Nanobody design trials against a Lactobacillus glucitol/sorbitol porter component IIA

The target is the PTS family glucitol/sorbitol porter component IIA from Lactobacillus, possibly one domain of it.

Target sequence: MKWKAKILEVGKQAIDPRENIIIMFGNNATDELMNVSVIQEFDKDNSLDNFIFEKGDQVKINDHLYKALGAGRLVADDMKEMGHVTLVFIDQVPEQLMKNAIYLQKSDEETIPNFKVNDEIEYIHGEELN

Starting nanobody sequence: QVQLAESGGGLVQPGGSLRLSCSASGGIFDALMIGWYRQAPGKQRELVASIFIAVPNRTNYADSVKGRFTISRDNVEKRVYLEMNNLKPEDTAVYYCNAIKGLNEYWGQGTQVTVSS

Folding the sequences together gives this model.
């Protein structure tokens, strides 16, 4: 199953290349949340009612595919309710997961994504079809 | 249903220090973001500092307070602090705790900070 979103806005303080965290939010976020978030809008045909995401799933940002090392227990609910998830780019998952985070595998040599308006993100549960 | 409580305000001489504290009924750590705002007489309320609770070490500061003020959280006491050092008369204001929980925004009633010789 796949849920595809387009980036509508990138908050002024949403991306810092020295950090490994990007906050995703739907277009109903408060002004303060918008300032620190990347705003995503899902396709109308991709209902979030069935959204599920867990370890071993994948996130595709433009042409780059990230393997999920872990996902917090509230990610599905926060995505359905607010379009919200925190993306954490890391090579080793911590013992305790943040409830609202997806942990995506990234080597130390890679930079975090630099989202632009009209970029695409896909949340992929299960094996990706060829 | 969320009630915010600020403490730690008061009168201090220039160059002094104060530590503000914010707590919330219903758990401050259920919030997505906690911020400190201030409003001086005749001025608009302005952001002083903010911290994103759900991720470690994500903080923002107004330029006027960078290097003097520090926002932090205490996971054991479940509080957010604003440590204010090297205080100046222009820091005199009512300081408000603000919480963003889900899509809702909540404010405390404010605590007065007065910096005067």
């Amino acid at each position: 199953m796949k849920w595809k979103a387009k980036i509508l806005e990138v908050g002024k303080q949403a991306i810092d290349p020295r950090e490994n965290i990007i906050i995703m939010f739907g277009n109903n976020a408060t002004d303060e949340l918008m300032n620190v978030s990347v705003i995503q809008e899902f396709d109308k045909d991709n209902s979030l009612d069935n959204f599920i995401f867990e370890k071993g799933d994948q996130v595709k940002i433009n042409d780059h595919l990230y393997k999920a090392l872990g996902a917090g227990r509230l990610v599905a609910d926060d995505m359905k309710e607010m379009g919200h998830v925190t993306l954490v780019f890391i090579d080793q998952v911590p013992e305790q997961l943040m409830k609202n985070a997806i942990y995506l595998q990234k080597s130390d040599e890679e930079t975090i994504p630099n989202f632009k308006v009209n970029d695409e993100i896909e949340y992929i549960h299960g094996e990706e079809l060829n | 249903q969320v009630q915010l409580a600020e403490s730690g305000g008061g009168l201090v001489q220039p160059g002094g220090s104060l530590r503000l504290s914010c707590s919330a009924s219903g758990g401050i750590f259920d919030a997505l973001m906690i911020g400190w705002y201030r409003q001086a007489p005749g001025k608009q309320r302005e952001l002083v500092a903010s911290i994103f609770i759900a991720v470690p070490n994500r903080t923002n500061y107004a330029d006027s307070v960078k290097g003097r003020f520090t926002i932090s959280r205490d996971n054991v006491e479940k509080r957010v602090y604003l440590e204010m050092n090297n205080l100046k008369p222009e820091d005199t204001a009512v300081y408000y705790c603000n919480a963003i929980k889900g899509l809702n925004e909540y404010w405390g009633q404010g605590t007065q900070v007065t910096v005067s010789s």

The structures and outcomes described here are all computed, none is measured, and no statement about binding should be taken as an experimental result.

Trial 1 makes A54E/E105Q in the starting nanobody, with residues counted sequentially along the chain. Position 54 is in CDR2 and position 105 in CDR3. The starting design has no reliable modelled pose, so what Ala54 and Glu105 touch is unknown. Once A54E/E105Q is made, the binder is predicted to grip the target more tightly than the parent does. In the new model, Glu54 hydrogen-bonds to the target's His84 and Asn100, and Gln105 hydrogen-bonds to the target's Glu32. A likely reason is that both new side chains are polar and meet polar partners, though the pair is not separated. Both mutations are kept, and this design becomes the parent.

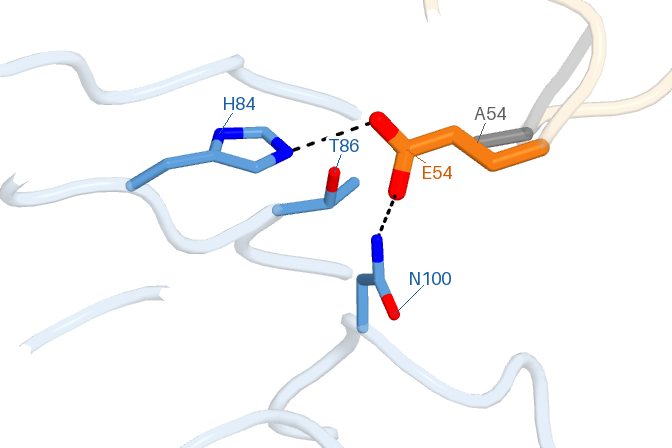
A54E in close-up, with the old side chain gray, the new one orange, and the target's His84, Thr86 and Asn100 blue. Each close-up shows one of several predicted models, with close polar atoms joined by dashes; some don't hold up in repeat predictions, and the text doesn't count them.

Trial 2 makes E54I/V55Y, two neighbouring changes in CDR2. In the parent, Glu54 hydrogen-bonds to the target's His84 and Asn100, while Val55 rests against the target's Ile21 and Met98. E54I/V55Y — predicted call: worse. The model no longer settles on a dependable pose, so there are no new contacts to read. Isoleucine cannot make the side-chain hydrogen bonds that Glu54 makes, which probably contributes. Whether the larger, aromatic Tyr55 also does harm cannot be told from this pair. The parent stays as it was.

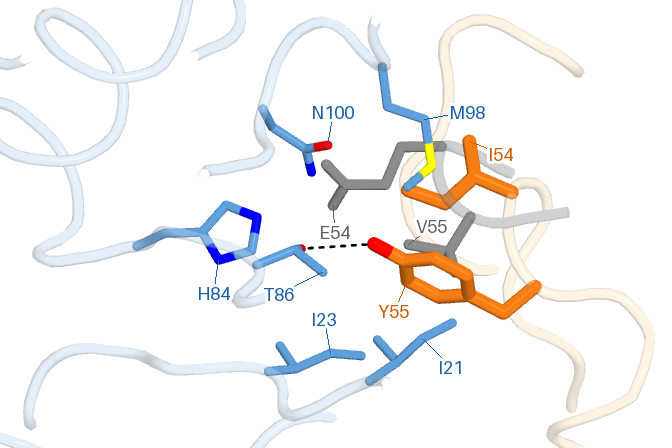
E54I and V55Y in close-up, with the target's Ile21, Ile23, His84, Thr86, Met98 and Asn100.

Trial 3 makes R58Q/L103K, one mutation in CDR2 and one in CDR3. In the parent, the Arg58 side chain forms a salt bridge with the target's Glu19 and hydrogen-bonds to the backbone of the target's Gln13, Ala14 and Ile21. Leu103 sits against the target's Asn28 and Met82. Our model suggests that R58Q/L103K strongly hinders recognition of the target. No trustworthy pose remains. Glutamine has no charge with which to pair with Glu19, and lysine puts a charge where a greasy side chain had been, so either change could plausibly hurt. The trial does not say which matters more. The parent is unchanged.

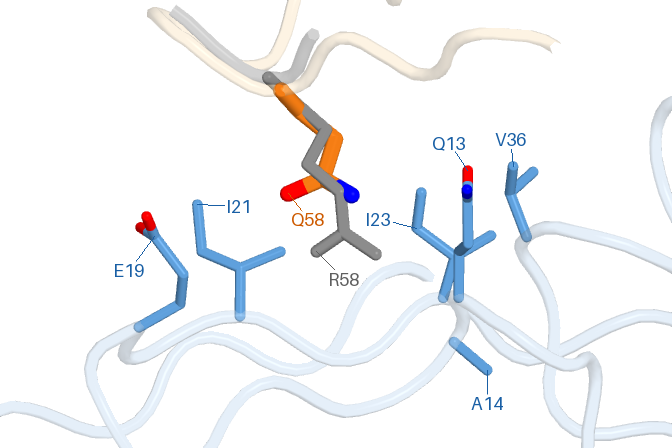
R58Q in close-up, with the target's Gln13, Ala14, Glu19, Ile21, Ile23 and Val36.

Trial 4 makes L32R/E54Q, in CDR1 and CDR2. In the parent, Leu32 lies against the target's Phe25 and Met82, and Glu54 hydrogen-bonds to the target's His84 and Asn100. Once L32R/E54Q is made, the binder is predicted to grip the target more loosely than the parent does. The modelled pose is again too uncertain to give contacts. A charged arginine is a poor replacement for leucine beside Phe25 and Met82, which may explain part of the loss. Gln54 could still hydrogen-bond but lacks glutamate's charge, and its share is unknown. The parent carries on unaltered.

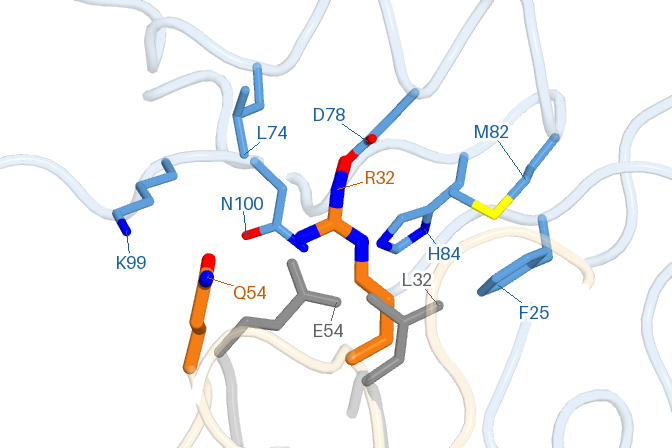
L32R and E54Q in close-up, with the target's Phe25, Leu74, Asp78, Met82, His84, Lys99 and Asn100.

Trial 5 makes L32I/I100Q, in CDR1 and CDR3. In the parent, Leu32 touches the target's Phe25 and Met82, and Ile100 touches the target's Leu33. L32I/I100Q — predicted call: better. Ile32 keeps both of the old contacts. Gln100 stays against Leu33 and adds contact with the target's Thr30, including a hydrogen bond. Elsewhere, Glu54 gives up its hydrogen bond to the target's Asn100. The new polar contact at Thr30 is a plausible source of the gain, but the two mutations are not tested apart. Both are carried forward in the new parent.

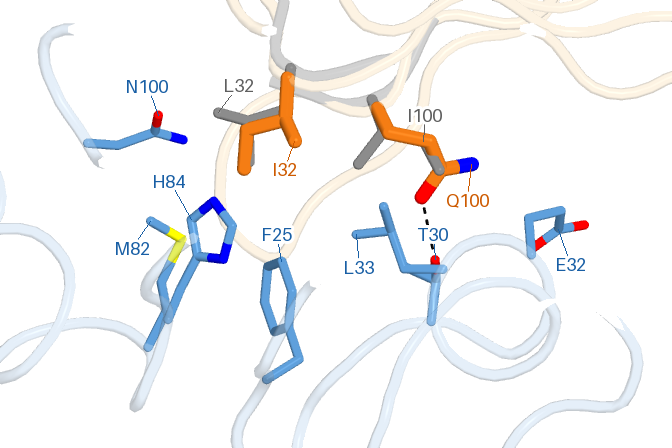
L32I and I100Q in close-up, with the target's Phe25, Thr30, Glu32, Leu33, Met82, His84 and Asn100.

Trial 6 makes E54T/V55L, both in CDR2. In the parent, Glu54 now has only light contact with the target's Met98, Lys99 and Asn100, and Val55 lies against the target's Ile21 and Met98. Our model suggests that E54T/V55L strongly hinders recognition of the target. The pose is lost, so the new residues have no contacts that can be trusted. Threonine is shorter than glutamate and uncharged, which may weaken this edge near Lys99. Leucine remains greasy but is larger than valine, and the pair leaves its effect open. The parent does not change.

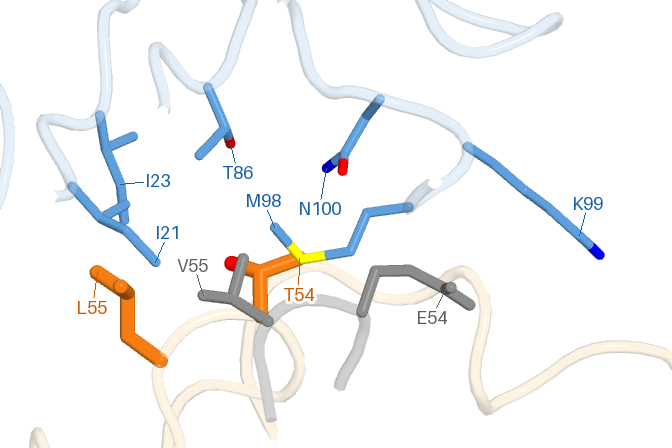
E54T and V55L in close-up, with the target's Ile21, Ile23, Thr86, Met98, Lys99 and Asn100.

Trial 7 makes a single CDR2 mutation, N57S. In the parent, Asn57 has no lasting contact with the target. Once N57S is made, the binder is predicted to grip the target more tightly than the parent does. Ser57 hydrogen-bonds to the target's Glu19. Around it, Tyr37 gains a hydrogen bond to the target's Glu32 in place of looser packing, Leu47 comes against Glu32, and Phe52 trades contact with the target's Val36 for contact with Leu33. Arg58 loses its hydrogen bond to the backbone of Gln13. The small, polar serine probably suits the spot beside Glu19. N57S is kept, and the parent is updated.

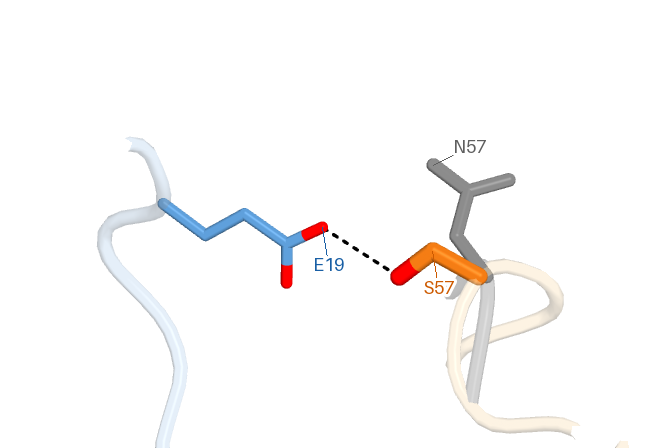
N57S in close-up, with the old binder laid onto the new pose and the target's Glu19 shown.

Trial 8 makes I32L/V55L, in CDR1 and CDR2. In the parent, Ile32 touches the target's Phe25 and Met82, and Val55 touches the target's Ile21 and Ile23. I32L/V55L — predicted call: much worse. Leu32 keeps both contacts, and Leu55 keeps its own and adds Met98. Gln100 also gains contact with Leu33. On the other side of the ledger, Phe52 leaves the target's His84, and Asn60 loses both its hydrogen bond to the backbone of Glu32 and its contact with Asn35. The mutated positions look no poorer, so the contacts do not fully explain so large a drop. The parent stays in place.

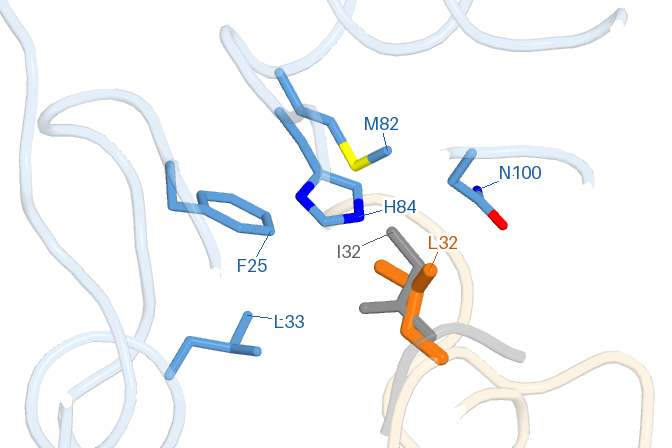
I32L in close-up, with the target's Phe25, Leu33, Met82, His84 and Asn100.

Trial 9 makes S50H alone, at the start of CDR2. In the parent, Ser50 makes only slight contact with the target's Glu32. Our model suggests that S50H strongly hinders recognition of the target. His50 has only slight contact with the target's Val36. Phe52 shifts from His84 to Val36, Val55 reaches Met98, and Arg58 regains a hydrogen bond to the backbone of Gln13. However, Tyr37 loses its hydrogen bond to Glu32, and Leu47 loses contact with that residue too. Histidine is much larger than serine and probably crowds this part of the interface. The parent is retained.

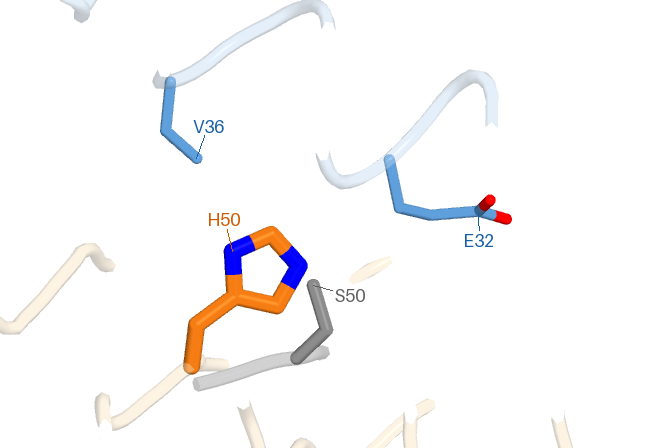
S50H in close-up, with the target's Glu32 and Val36.

Trial 10 makes S50R/R58Y, both in CDR2. In the parent, Ser50 lightly meets the target's Glu32. The Arg58 side chain hydrogen-bonds to the backbone of Ala14 and Ile21, forms a salt bridge with Glu19, and lies against Ile23 and Val36, all on the target. Once S50R/R58Y is made, the binder is predicted to grip the target more loosely than the parent does. Arg50 hydrogen-bonds to Gln13 and touches Val36, but Tyr58 touches only Glu19. Leu47 leaves Glu32, and Asn60 loses its hydrogen bond to that residue's backbone. Tyrosine cannot replace arginine's positive charge beside Glu19, a likely part of the loss. The parent is not replaced.

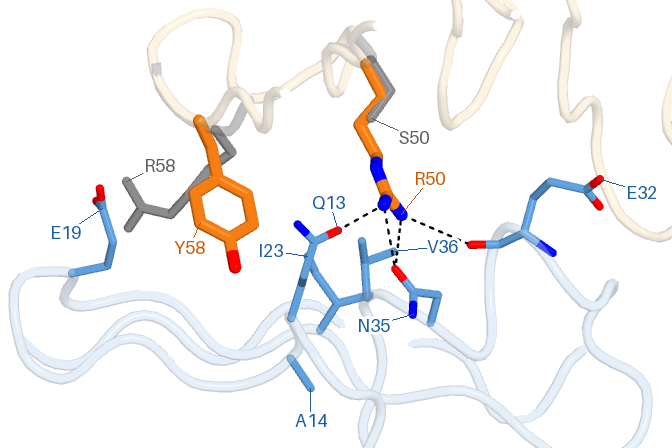
S50R and R58Y in close-up, with the old binder laid onto the new pose and the target's Gln13, Ala14, Glu19, Ile23, Glu32, Asn35 and Val36 shown.

Trial 11 makes R58F alone. The parent's Arg58 has the same salt bridge, backbone hydrogen bonds and greasy contacts just described. R58F — predicted call: worse. Phe58 lies against the target's Ile21 and Ile23 but loses every polar contact of arginine. Asn60 gains contact with Gln13, while Tyr37 and Leu47 lose theirs with Glu32. With this mutation tested alone, the result suggests that greasy contact does not make up for the lost charge and hydrogen bonds. The parent remains the same.

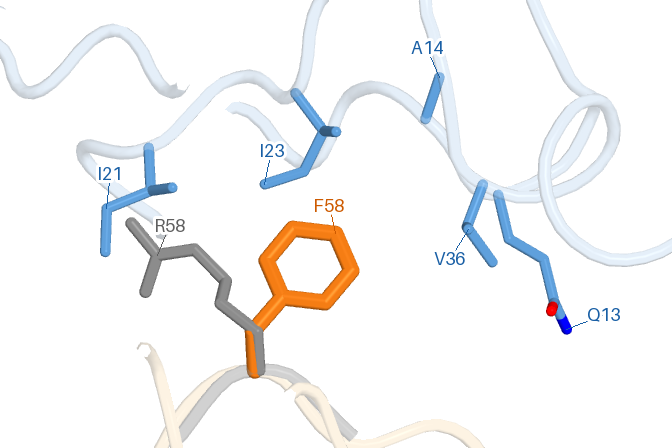
R58F in close-up, with the old binder laid onto the new pose and the target's Gln13, Ala14, Ile21, Ile23 and Val36 shown.

Trial 12 makes M33I/F52Q, in CDR1 and CDR2. In the parent, Met33 touches the target's Glu32 and Leu33, and Phe52 covers the target's Ile23, Leu33 and His84. Our model suggests that M33I/F52Q strongly hinders recognition of the target. No dependable pose survives. Polar glutamine is probably a poor match for Ile23 and Leu33, but M33I is not isolated and may share the blame. The parent is left alone.

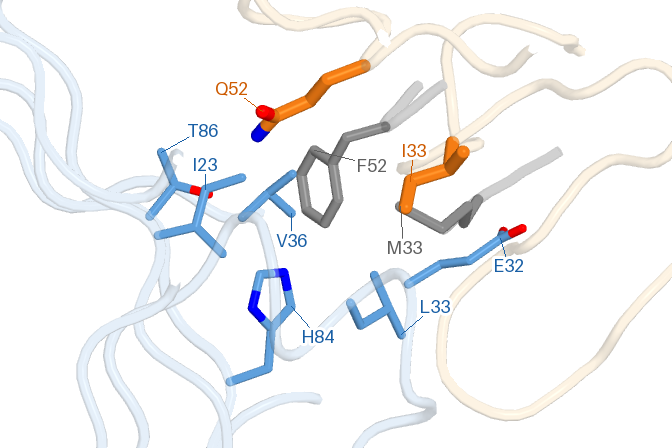
M33I and F52Q in close-up, with the target's Ile23, Glu32, Leu33, Val36, His84 and Thr86.

Trial 13 makes E54D/L103A, in CDR2 and CDR3. In the parent, Glu54 lightly meets the target's Met98 and Asn100, and Leu103 lies against the target's Asn28 and Met82. Once E54D/L103A is made, the binder is predicted to grip the target much more loosely than the parent does. Asp54 actually makes firmer contact, touching Met98 and Lys99 and hydrogen-bonding to Asn100. The backbone of Phe29 also hydrogen-bonds to Lys99. Ala103, though, keeps no lasting contact. The loss of leucine's greasy bulk is the likelier cause, though the pair cannot prove it. The parent goes on as before.

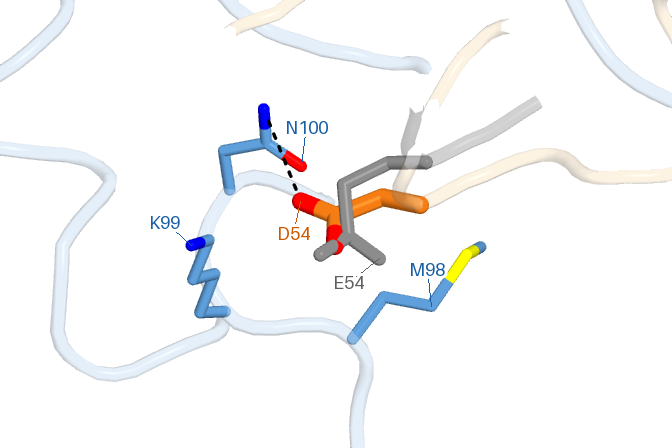
E54D in close-up, with the target's Met98, Lys99 and Asn100.

Trial 14 makes E54S/G102A, in CDR2 and CDR3. In the parent, Glu54 is loosely placed by the target's Met98 and Asn100, and Gly102 by the target's Glu81 and Met82. E54S/G102A — predicted call: much worse. The pose cannot be trusted, so no new contacts can be given. Serine is short and uncharged, which may cost reach near Lys99. Whether the added methyl group at position 102 matters is unresolved. The parent is kept.

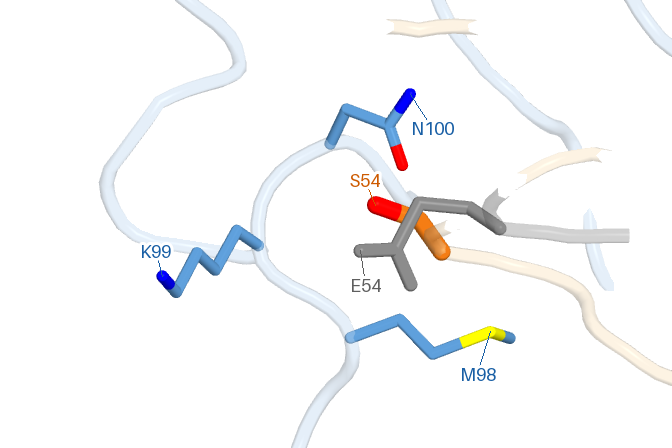
E54S in close-up, with the target's Met98, Lys99 and Asn100.

Trial 15 makes F29S/A31L, both in CDR1. In the parent, neither Phe29 nor Ala31 holds a lasting contact with the target. Our model suggests that F29S/A31L enhances recognition of the target. The backbone of Ser29 hydrogen-bonds to the target's Lys99, and the Glu54 side chain hydrogen-bonds to the backbone of that same lysine. Leu31 still has no lasting contact, and Gln100 loses its contacts with Thr30. The smaller Ser29 may let the loop settle nearer Lys99, but the contribution of A31L is unexplained. Both mutations enter the new parent.

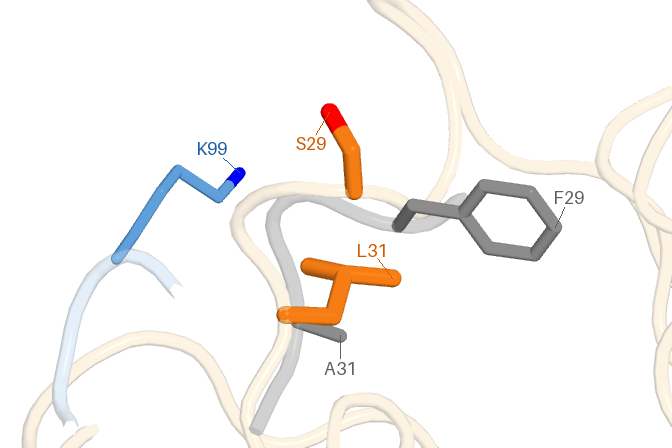
F29S and A31L in close-up, with the target's Lys99.

Trial 16 makes F52L alone in CDR2. In the parent, Phe52 covers the target's Ile23, Leu33 and His84. Once F52L is made, the binder is predicted to grip the target more loosely than the parent does. Leu52 touches Ile23 and Val36 instead. Glu54 gains a salt bridge with Lys99 but loses its hydrogen bond to that residue's backbone and its contact with Met98. Gln100 regains a hydrogen bond to Thr30, and Arg58 leaves Ile23. Leucine is greasy but smaller than phenylalanine and not aromatic, so it probably covers this patch less well. The parent holds.

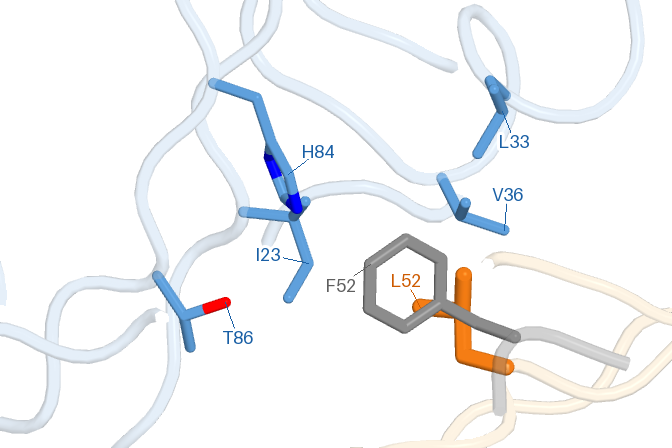
F52L in close-up, with the target's Ile23, Leu33, Val36, His84 and Thr86.

Trial 17 makes S29R/G102Y, in CDR1 and CDR3. In the parent, the backbone of Ser29 hydrogen-bonds to the target's Lys99, and Gly102 lies lightly by the target's Glu81 and Met82. S29R/G102Y — predicted call: worse. Tyr102 makes fuller contact with Glu81 and Met82, and Gln100 regains its contacts with Thr30. Arg29, however, brings a positive charge close to the positive Lys99. That repulsion is a reasonable explanation, although Tyr102 is not cleared of blame. The parent is unaffected.

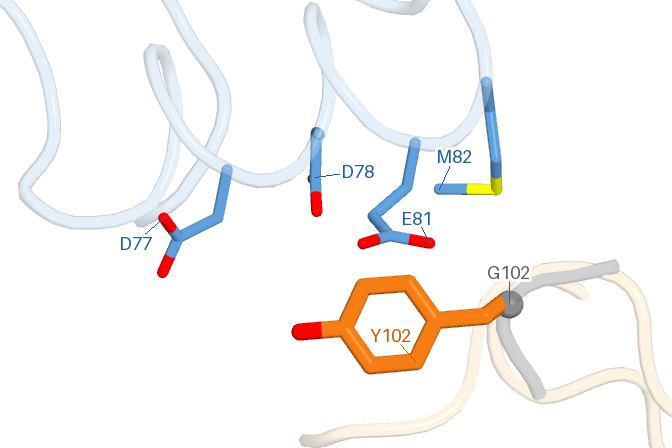
G102Y in close-up, with the target's Asp77, Asp78, Glu81 and Met82.

Trial 18 makes Q100E alone in CDR3. In the parent, Gln100 has slight contact with the target's Phe25, Thr30 and Leu33. Our model suggests that Q100E hinders recognition of the target. Glu100 hydrogen-bonds to Thr30 and touches Leu33, yet it also lies close to the target's Glu32. Asn60 loses its hydrogen bond to the backbone of Glu32. Two negative charges near each other probably outweigh the better contact with Thr30. The parent is still the design from trial 15.

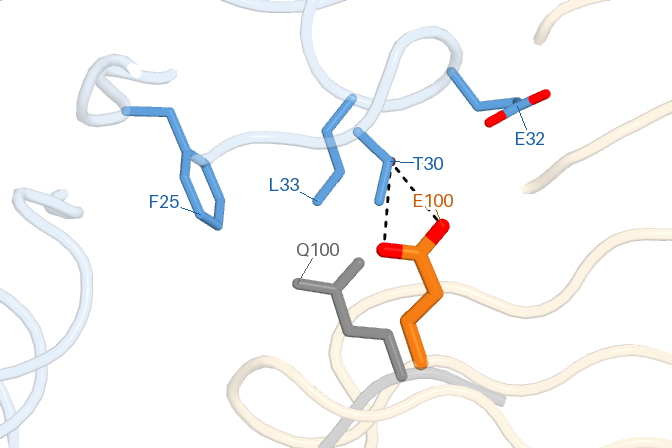
Q100E in close-up, with the target's Phe25, Thr30, Glu32 and Leu33.

That design is the best of the series, and it is predicted to be far better than the starting nanobody. It carries F29S, A31L, L32I, A54E, N57S, I100Q and E105Q.

Final nanobody sequence: QVQLAESGGGLVQPGGSLRLSCSASGGISDLIMIGWYRQAPGKQRELVASIFIEVPSRTNYADSVKGRFTISRDNVEKRVYLEMNNLKPEDTAVYYCNAQKGLNQYWGQGTQVTVSS

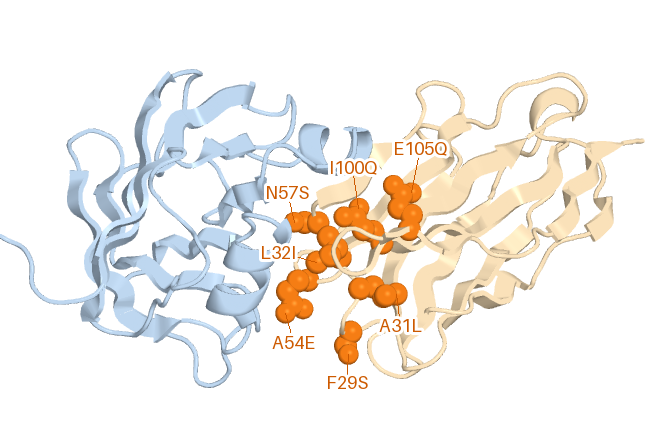
The whole final complex, with the target pale blue, the binder pale orange, and the side chains that differ from the start as orange spheres.

Taken together, the predictions favor a binder with a greasy centre and well-placed charges around it. At position 52, they favor phenylalanine over the target's Ile23, Leu33 and His84: leucine alone is worse, and glutamine fails alongside M33I. Position 103 appears to want leucine against Asn28 and Met82, since lysine and alanine both fail, though each is tested with a second mutation. Position 32 suits a greasy side chain near Met82. Isoleucine is in the best design, but its advantage over leucine is not isolated. Valine at 55 outlasts tyrosine and leucine, again only in pairs.

Position 58 wants arginine, which pairs with Glu19 and hydrogen-bonds to the backbone of Ala14 and Ile21. Phenylalanine alone is worse, and glutamine and tyrosine do no better in pairs. At position 54, glutamate is the safest choice near Met98 and Lys99. Every replacement tried there loses, but always with a partner mutation. Small residues are favored at position 50, where histidine alone is much worse, and at position 57, where serine alone improves on asparagine.

Charge needs care. Near the target's Glu32, the predictions favor neutral glutamine at position 100 over glutamate. Near Lys99, they favor avoiding added positive charge at position 29, with the caution that arginine was tried there only together with G102Y. Finally, a new contact is not enough by itself: several mutations gain one and are still predicted to bind less well, so the surrounding contacts need to be preserved too.